The target is a DUF4911 domain-containing protein from the Terrabacteria group.

Target sequence: MTTILGIKLFERVTTAADFQKILSEYGCFIKTRIGLHSVSDGICAPNGIVLIEFIGNDETLAEFEKALNSLGKIEIQKMTFK

Starting antibody Fv, with each chain numbered sequentially: VH: QVQLQESGPGLVKPSETLSLTCTVSGGSISDIDYAWGWIRQPPGKGLEWIGSIRALGKTLYNPSLKSRVTISVDTSKNQFSLKMNSMTAADTAVYYCARIDQYIDEETGENSGPYFAYWGQGTLVTVSS VL: QSALTQPPSVSGAPGQRVAISCTGSSASDDFRFAVHWYQQLPRTAPKLLIYGNDKRASGVPDRFSGSQSGTSASLVITGLQPEDEADYFCQSFDPNKPRSVFGTGTKVTVL

Modelled complex:
Amino acid sequence: MTTILGIKLFERVTTAADFQKILSEYGCFIKTRIGLHSVSDGICAPNGIVLIEFIGNDETLAEFEKALNSLGKIEIQKMTFK
Amino acid sequence: QVQLQESGPGLVKPSETLSLTCTVSGGSISDIDYAWGWIRQPPGKGLEWIGSIRALGKTLYNPSLKSRVTISVDTSKNQFSLKMNSMTAADTAVYYCARIDQYIDEETGENSGPYFAYWGQGTLVTVSS
Amino acid sequence: QSALTQPPSVSGAPGQRVAISCTGSSASDDFRFAVHWYQQLPRTAPKLLIYGNDKRASGVPDRFSGSQSGTSASLVITGLQPEDEADYFCQSFDPNKPRSVFGTGTKVTVL
Repeated sequence: MTTILGIKLFERVTTAADFQKILSEYGCFIKTRIGLHSVSDGICAPNGIVLIEFIGNDETLAEFEKALNSLGKIEIQKMTFK
Repeated sequence: QVQLQESGPGLVKPSETLSLTCTVSGGSISDIDYAWGWIRQPPGKGLEWIGSIRALGKTLYNPSLKSRVTISVDTSKNQFSLKMNSMTAADTAVYYCARIDQYIDEETGENSGPYFAYWGQGTLVTVSS
Repeated sequence: QSALTQPPSVSGAPGQRVAISCTGSSASDDFRFAVHWYQQLPRTAPKLLIYGNDKRASGVPDRFSGSQSGTSASLVITGLQPEDEADYFCQSFDPNKPRSVFGTGTKVTVL
């Protein structure tokens, strides 16, 4: 099972370090990590989107999502492939 | 250069608990980029991963050993430890500690998966009456 | 058996080429992560040799190379030398169990 998570950070200064810690803790379950850039105003915005290819089981995915949601100003969208 | 050294008793009685410590020098156990693992090798046999711990305390254990293994970290001493309950003769092995690395390919975003970059010298643990 | 499959032994004369295969627990299963390789000289700890399928660890000579395709990985030693006589283990991570998995090991003999 593969799950793609799109993760948007709204308050990068206060949450980026904690976000990185969570990614590091779940590193064994992250197959691919890609940062996306905002181009809506012609300069790089401080808010970014990260795509995560997650390859852990459902229990580990639930733990990962719970940890991410504890960060507050964050949006998660996901697609799951079998 | 990071170095790892195992310490603990070389002889354990059946049914007792093994306690091993790995002392890390030349690097910090609190570095979130790394995990820290235990691997064992029975004499003349292959390698078996026991488990790992990351800087913030997340553990992974070999499912075959999970019920009797605990791995912990002591950041003030720059050490991590293995406790294994209910030892039997089948647990006689050389026990290694190791630093676990991984990387993200900057071009593709792909994760290498975890690998054991640096190893301790190993310590033989014999389970005998 | 949950170990990655390797041949028990391979041999070659000095200067020759030897190859060591590493396959998953099922011949049809792809590796989910890269394959890494370790050299274990007699009575010593294993040492990282190849990581990320094909990258040599620091100090490892060019005669060691790795590759991975689908369900199989390979370690190749060219220009075989007497000091290459050792045990070699592959390793990858299975995120579904989860666990790190070592291969069964291959003894390389230099004739």

Every structure and outcome here is a computer prediction, and none has been tested by experiment.

## Mutant 1

We begin with heavy-chain N111→S + light-chain F33→Y. N111, in CDR-H3, hydrogen-bonds to the backbone of target G27, I30 and K31. F33, in CDR-L1, rests against target C28, I30, K31 and I55.

This mutant looks like a better binder in the prediction, and it becomes our template, the design we build on. Serine keeps only the contacts with K31, while tyrosine bonds to the backbone of C28 and I30. Either change could be responsible.

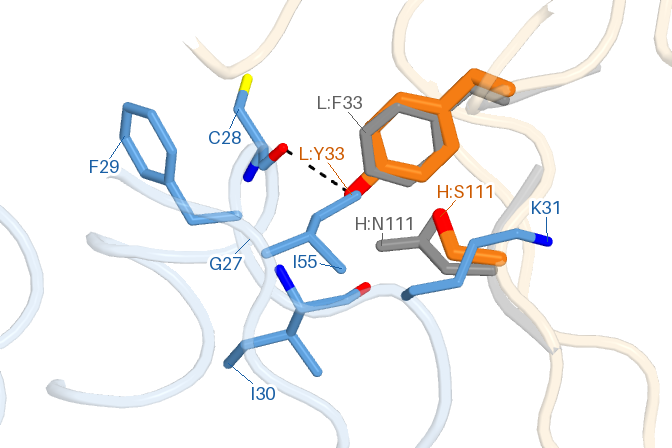
Heavy-chain N111→S + light-chain F33→Y beside target G27 to K31 and I55, with old side chains gray, new ones orange and target residues blue. Only one of the repeated predictions is pictured each time, with dashes for its possible hydrogen bonds; the discussion ignores those that don't recur across predictions.

## Mutant 2

Next is light-chain P95→R, in CDR-L3, where the proline lies against target I55.

With this change, we expect much weaker binding. Arginine still reaches I55, and two salt bridges appear elsewhere, so the contacts offer little explanation. Perhaps proline's rigid ring holds the loop in shape.

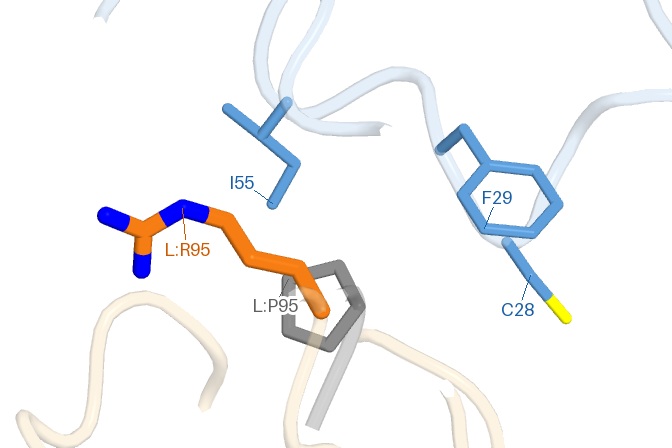
Light-chain P95→R near target C28, F29 and I55.

## Mutant 3

In the same loop we try light-chain F93→Y. The phenylalanine sits against target C28 and F29.

The change appears to impair predicted binding. Tyrosine gains a hydrogen bond to the C28 backbone but loses F29, and light-chain R32 lets go of target T2 and I55. This greasy patch probably suits a plain ring better.

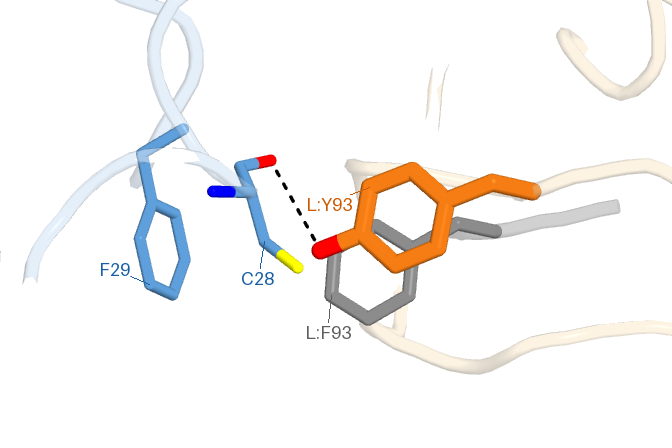
Light-chain F93→Y with target C28 and F29.

## Mutant 4

Now to CDR-H2, with heavy-chain R54→H + L60→F. R54 lies along target S24 and E25, bonding to the S24 backbone, and L60 covers target C28 and F29.

Predicted affinity goes down. Histidine still bonds to S24, but phenylalanine reaches only F29, and heavy-chain I32 loses its packing against the target helix. The two rings may fit poorly, though we cannot separate their effects.

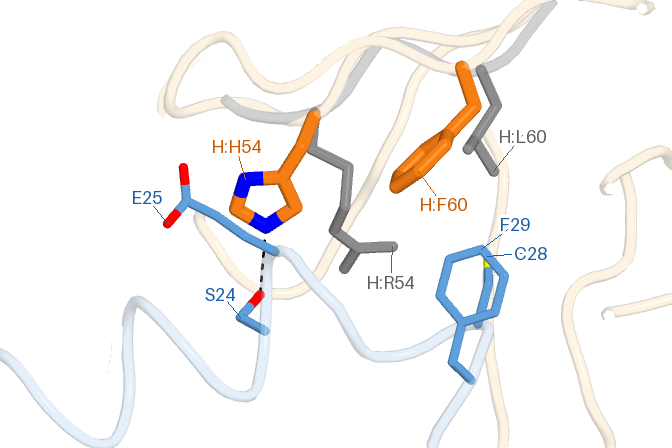
Heavy-chain R54→H + L60→F with target S24, E25, C28 and F29.

## Mutant 5

Heavy-chain Q102→L alters a CDR-H3 glutamine that hydrogen-bonds to the backbone of target G27.

The modelled association is stronger than in the template, so we carry this change forward. Leucine settles against G27, heavy-chain G57 gains a bond to target E25, and heavy-chain I104 meets target R33. Glycine leaves its backbone exposed, and covering it with a nonpolar side chain may be worth more than the lost hydrogen bond.

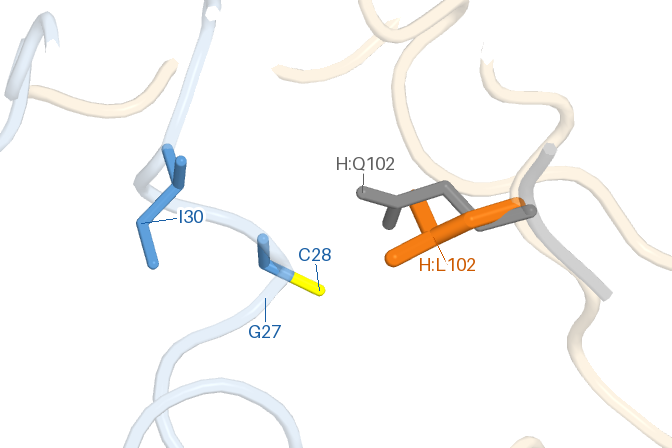
Heavy-chain Q102→L near target G27, C28 and I30.

## Mutant 6

Further along CDR-H3 comes heavy-chain T108→D + G109→P. T108 only grazes target T32 and I34, while G109 makes a backbone-to-backbone hydrogen bond with target R33.

The prediction here is a large loss of binding. Aspartate finds no lasting partner, proline leans on target K31, and the backbone bonds from heavy-chain 109 and S111 both vanish. Proline has no amide hydrogen and restricts the backbone, so it plausibly disrupts pairing with the target strand, although aspartate may contribute.

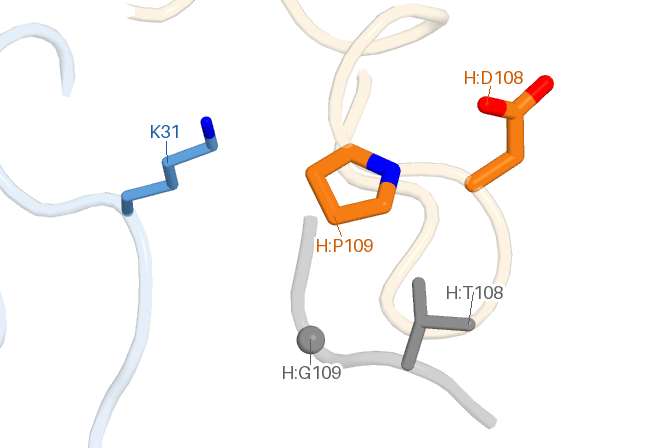
Heavy-chain T108→D + G109→P near target K31, with the old binder superimposed on the new pose.

## Mutant 7

Light-chain Y33→K replaces the tyrosine that bonds to the backbone of target C28 and I30 and also touches K31 and I55.

The mutant is predicted to bind about as well as the template, which we keep. Lysine makes no stable contact, while light-chain F31 picks up target I55. For all its contacts, the tyrosine seems dispensable.

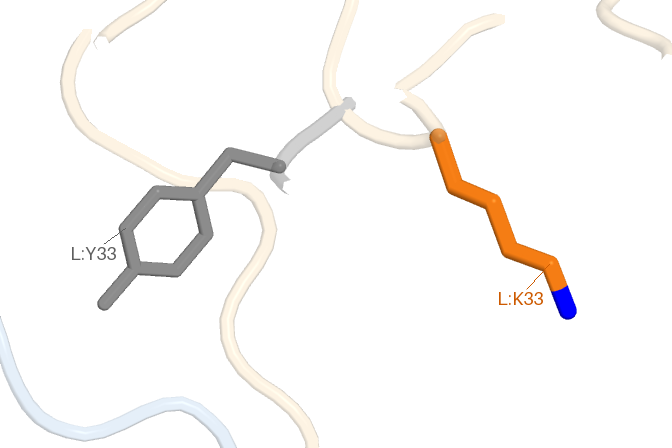
Light-chain Y33→K, with the old binder superimposed on the new pose and no target residue near enough to draw.

## Mutant 8

Now consider heavy-chain I104→L + E110→Q. I104 rests on target R33, and E110 just brushes target K31 and T32.

With these changes, we expect essentially the same binding, and the template stays. Leucine drops away from R33, while glutamine lies against T32. Either both contacts matter little, or the loss and gain cancel.

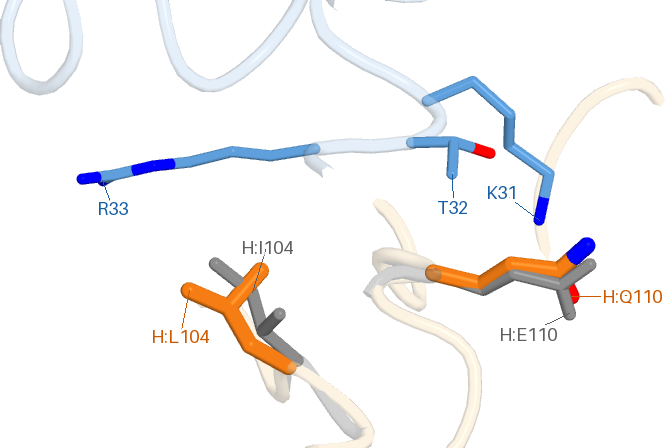
Heavy-chain I104→L + E110→Q with target K31, T32 and R33.

## Mutant 9

Here we have heavy-chain G109→D + light-chain P95→R. G109 pairs with the backbone of target R33, and P95 now touches target F29 as well as I55.

The pair appears to impair predicted binding severely. Aspartate loses the backbone bond. Arginine bonds to the backbone of target M1 and I55 but leaves F29. P95→R was very costly alone, so we cannot say what aspartate adds.

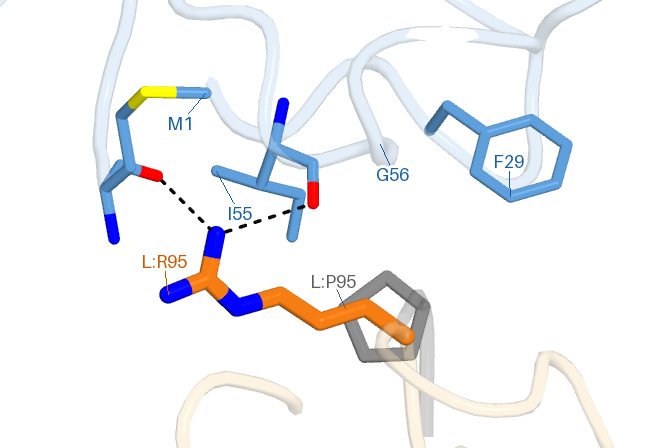
Light-chain P95→R among target M1, F29, I55 and G56.

## Mutant 10

Heavy-chain G109→K + light-chain Y33→P revisits the glycine paired with target R33 and the tyrosine bonded to target C28 and I30.

Predicted affinity is about unchanged, so we keep the template. Lysine preserves the backbone bond to R33 and adds contact with target I34, while proline has no steady hold on the target. Heavy-chain 109 can evidently take a side chain, perhaps provided that the backbone pairing survives.

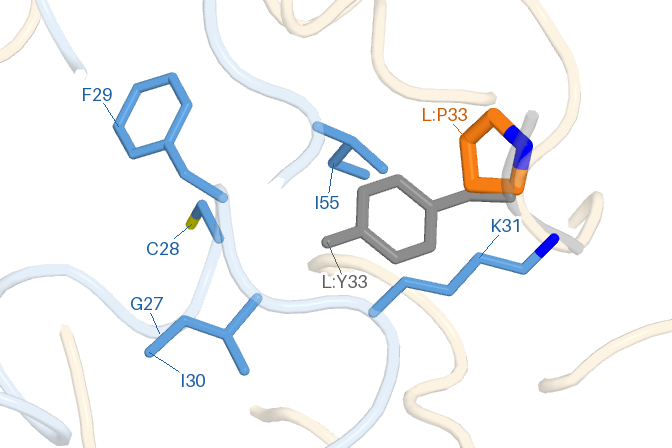
Light-chain Y33→P beside target G27 to K31 and I55.

## Mutant 11

Heavy-chain P114→W changes a CDR-H3 proline that sits against target C28.

The modelled association is far weaker than in the template. Tryptophan touches both G27 and C28, but heavy-chain L56 and G57 lose their backbone bonds to target E25. The bulky ring may push CDR-H2 out of place, or CDR-H3 may need proline's stiffness.

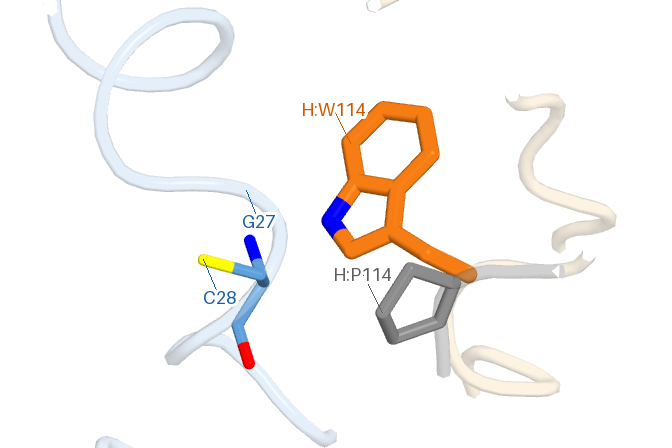
Heavy-chain P114→W with target G27 and C28.

## Mutant 12

We turn to heavy-chain I104→Q + light-chain P95→L. I104 contacts target R33, and P95 contacts target F29 and I55.

The prediction is sharply reduced binding. Glutamine stays on R33 and adds a bond to its backbone. Leucine keeps I55 but loses F29, and light-chain R32 and Y33 each lose a hydrogen bond. Removing this proline is again a suspect, though the changes come together.

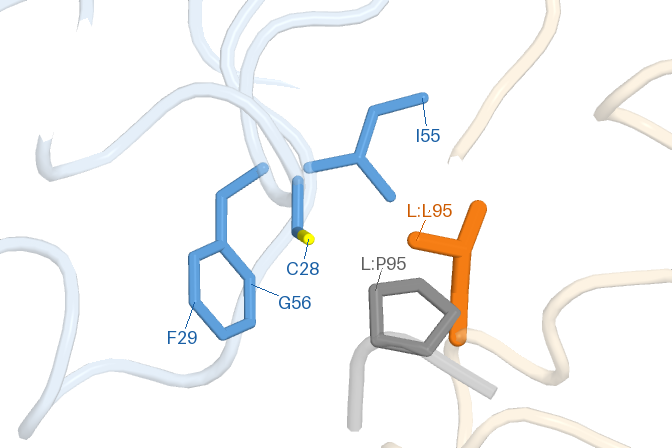
Light-chain P95→L near target C28, F29, I55 and G56.

## Mutant 13

Now we take light-chain P95→L alone, replacing the proline on target F29 and I55.

This mutant looks like a worse binder than the template in the prediction. Both position 95 and light-chain F93 lose F29. Since even a hydrophobic replacement falls short, proline's shape probably matters. The drop is smaller than in mutant 12, suggesting that heavy-chain I104→Q added to the cost there.

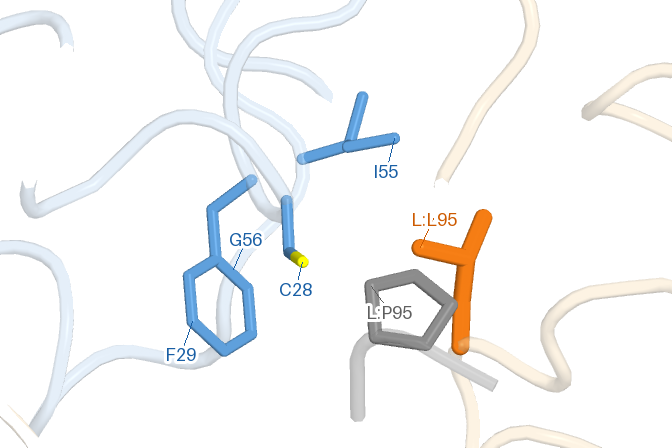
Light-chain P95→L on its own, near target C28, F29, I55 and G56.

## Mutant 14

Next is heavy-chain R54→F + L102→Q. R54 contacts target S24 and E25, and L102 covers target G27.

We expect this mutant to bind about as strongly as the template, which stays. Phenylalanine trades S24 for packing on E25 and C28, while glutamine only skims G27 and I30. Leucine beat glutamine earlier, so a gain from phenylalanine may be offsetting that reversal.

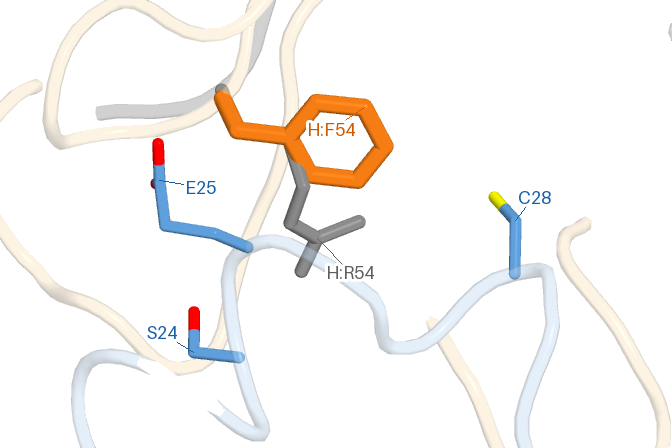
Heavy-chain R54→F with target S24, E25 and C28.

## Mutant 15

Heavy-chain S111→R + P114→F enlarges two CDR-H3 residues. S111 pairs with the backbone of target K31, and P114 touches target C28.

Together they appear to weaken predicted binding greatly. Arginine keeps the K31 pairing but brings its positive charge close to target R33, and heavy-chain G109 loses its bond there. Phenylalanine stays on C28. Charge repulsion and another large ring at 114 are both plausible causes.

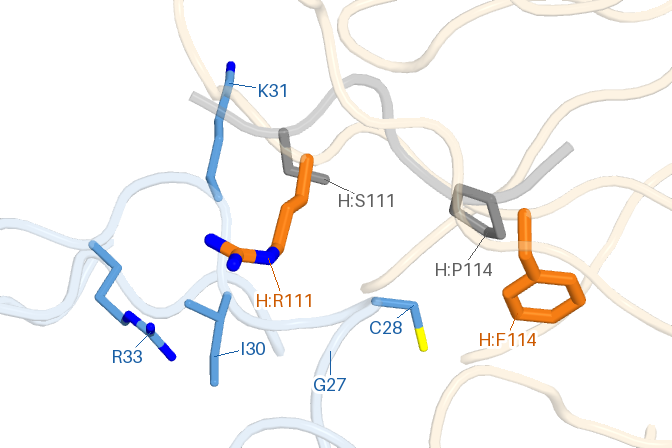
Heavy-chain S111→R + P114→F among target G27, C28, I30, K31 and R33.

## Mutant 16

Here is heavy-chain R54→F + light-chain Y33→T. R54 bonds to the backbone of target S24, and Y33 to that of target C28 and I30.

Predicted affinity improves, and this becomes the template. Phenylalanine again lies on E25 and C28, while threonine hardly reaches K31 and I55. The gain comes despite lost hydrogen bonds, possibly because the new ring covers C28 well. That fits mutant 14, but neither change is tested alone.

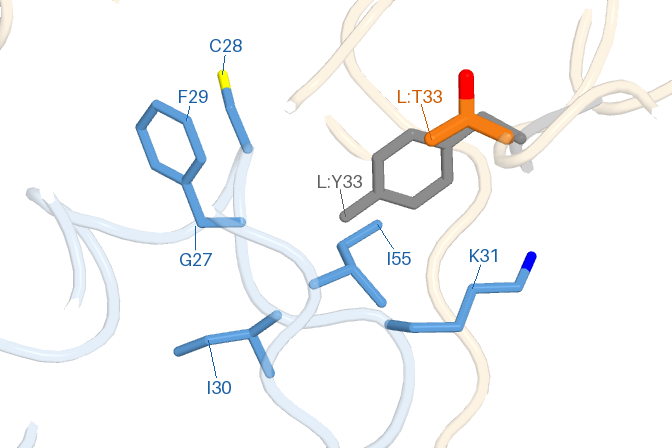
Light-chain Y33→T beside target G27 to K31 and I55.

## Mutant 17

Heavy-chain S111→N + light-chain T33→F restores two starting residues. S111 holds target K31, and T33 has only glancing contact with target K31 and I55.

The modelled association is much weaker than in the template. Asparagine regains its bonds to G27 and I30, and phenylalanine its broad packing, yet heavy-chain G57 and I104 lose their target contacts. The larger side chains may crowd the fit around this target loop.

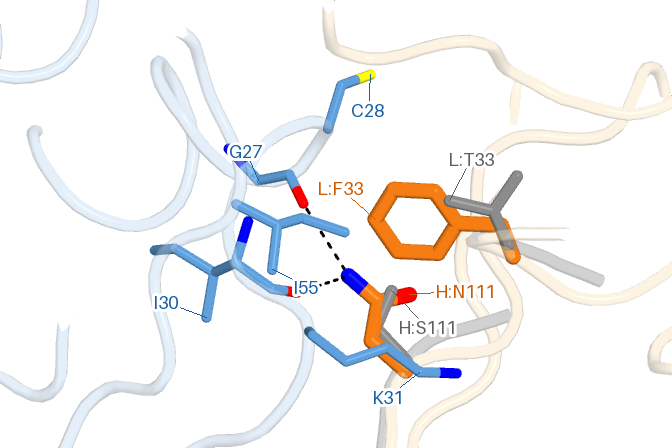
Heavy-chain S111→N + light-chain T33→F with target G27, C28, I30, K31 and I55.

## Mutant 18

Heavy-chain L102→Q + S111→N also restores starting residues, replacing the leucine on target G27 and the serine on target K31.

The prediction is reduced binding. Glutamine still touches G27, and asparagine adds bonds to the G27 and I30 backbone, so the contacts do not explain the drop. It does agree with the earlier preference for leucine at 102.

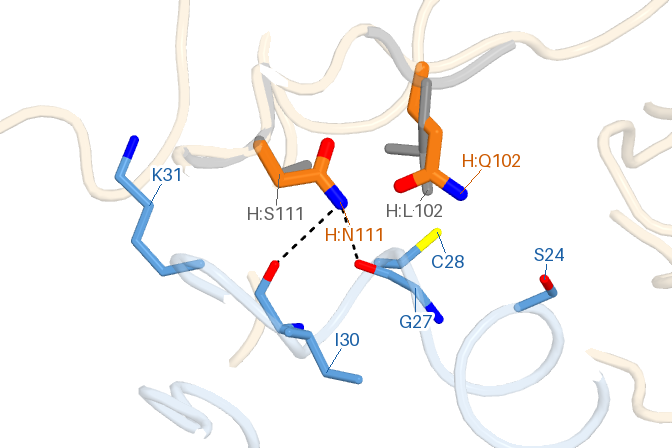
Heavy-chain L102→Q + S111→N near target S24, G27, C28, I30 and K31.

## What the target wants

The best design is mutant 16, predicted to bind far better than the start, with a confidently modelled interface. It carries heavy-chain R54→F + Q102→L + N111→S and light-chain F33→T.

Final sequence: VH: QVQLQESGPGLVKPSETLSLTCTVSGGSISDIDYAWGWIRQPPGKGLEWIGSIFALGKTLYNPSLKSRVTISVDTSKNQFSLKMNSMTAADTAVYYCARIDLYIDEETGESSGPYFAYWGQGTLVTVSS VL: QSALTQPPSVSGAPGQRVAISCTGSSASDDFRTAVHWYQQLPRTAPKLLIYGNDKRASGVPDRFSGSQSGTSASLVITGLQPEDEADYFCQSFDPNKPRSVFGTGTKVTVL

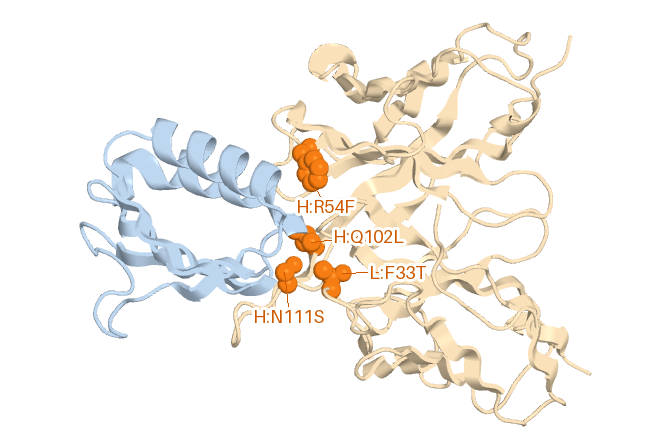
The final complex, with the target pale blue, the binder pale orange and the side chains that differ from the start as orange spheres.

The predictions favor nonpolar cover over target G27, C28, F29 and I55. That means leucine at heavy-chain 102, phenylalanine at light-chain 93, prolines at heavy-chain 114 and light-chain 95, and probably phenylalanine at heavy-chain 54. Heavy-chain L60 and light-chain P98 complete the cover on F29.

Beside this patch, the favored designs pair heavy-chain 109 and 111 with the backbone of target R33 and K31, and a small serine seems to suit 111. Heavy-chain L56, G57 and K58 bond to target E25, and K58 forms a salt bridge with target E63, though these three positions are never varied. Light-chain 33 tolerates very different side chains and needs little contact.

The predictions argue against replacing either proline at heavy-chain 114 or light-chain 95, and against a hydroxyl on light-chain F93. With less certainty, they disfavor proline at heavy-chain 109 and arginine at heavy-chain 111, close to target R33. On this surface, extra hydrogen bonds alone are a poor guide to predicted binding.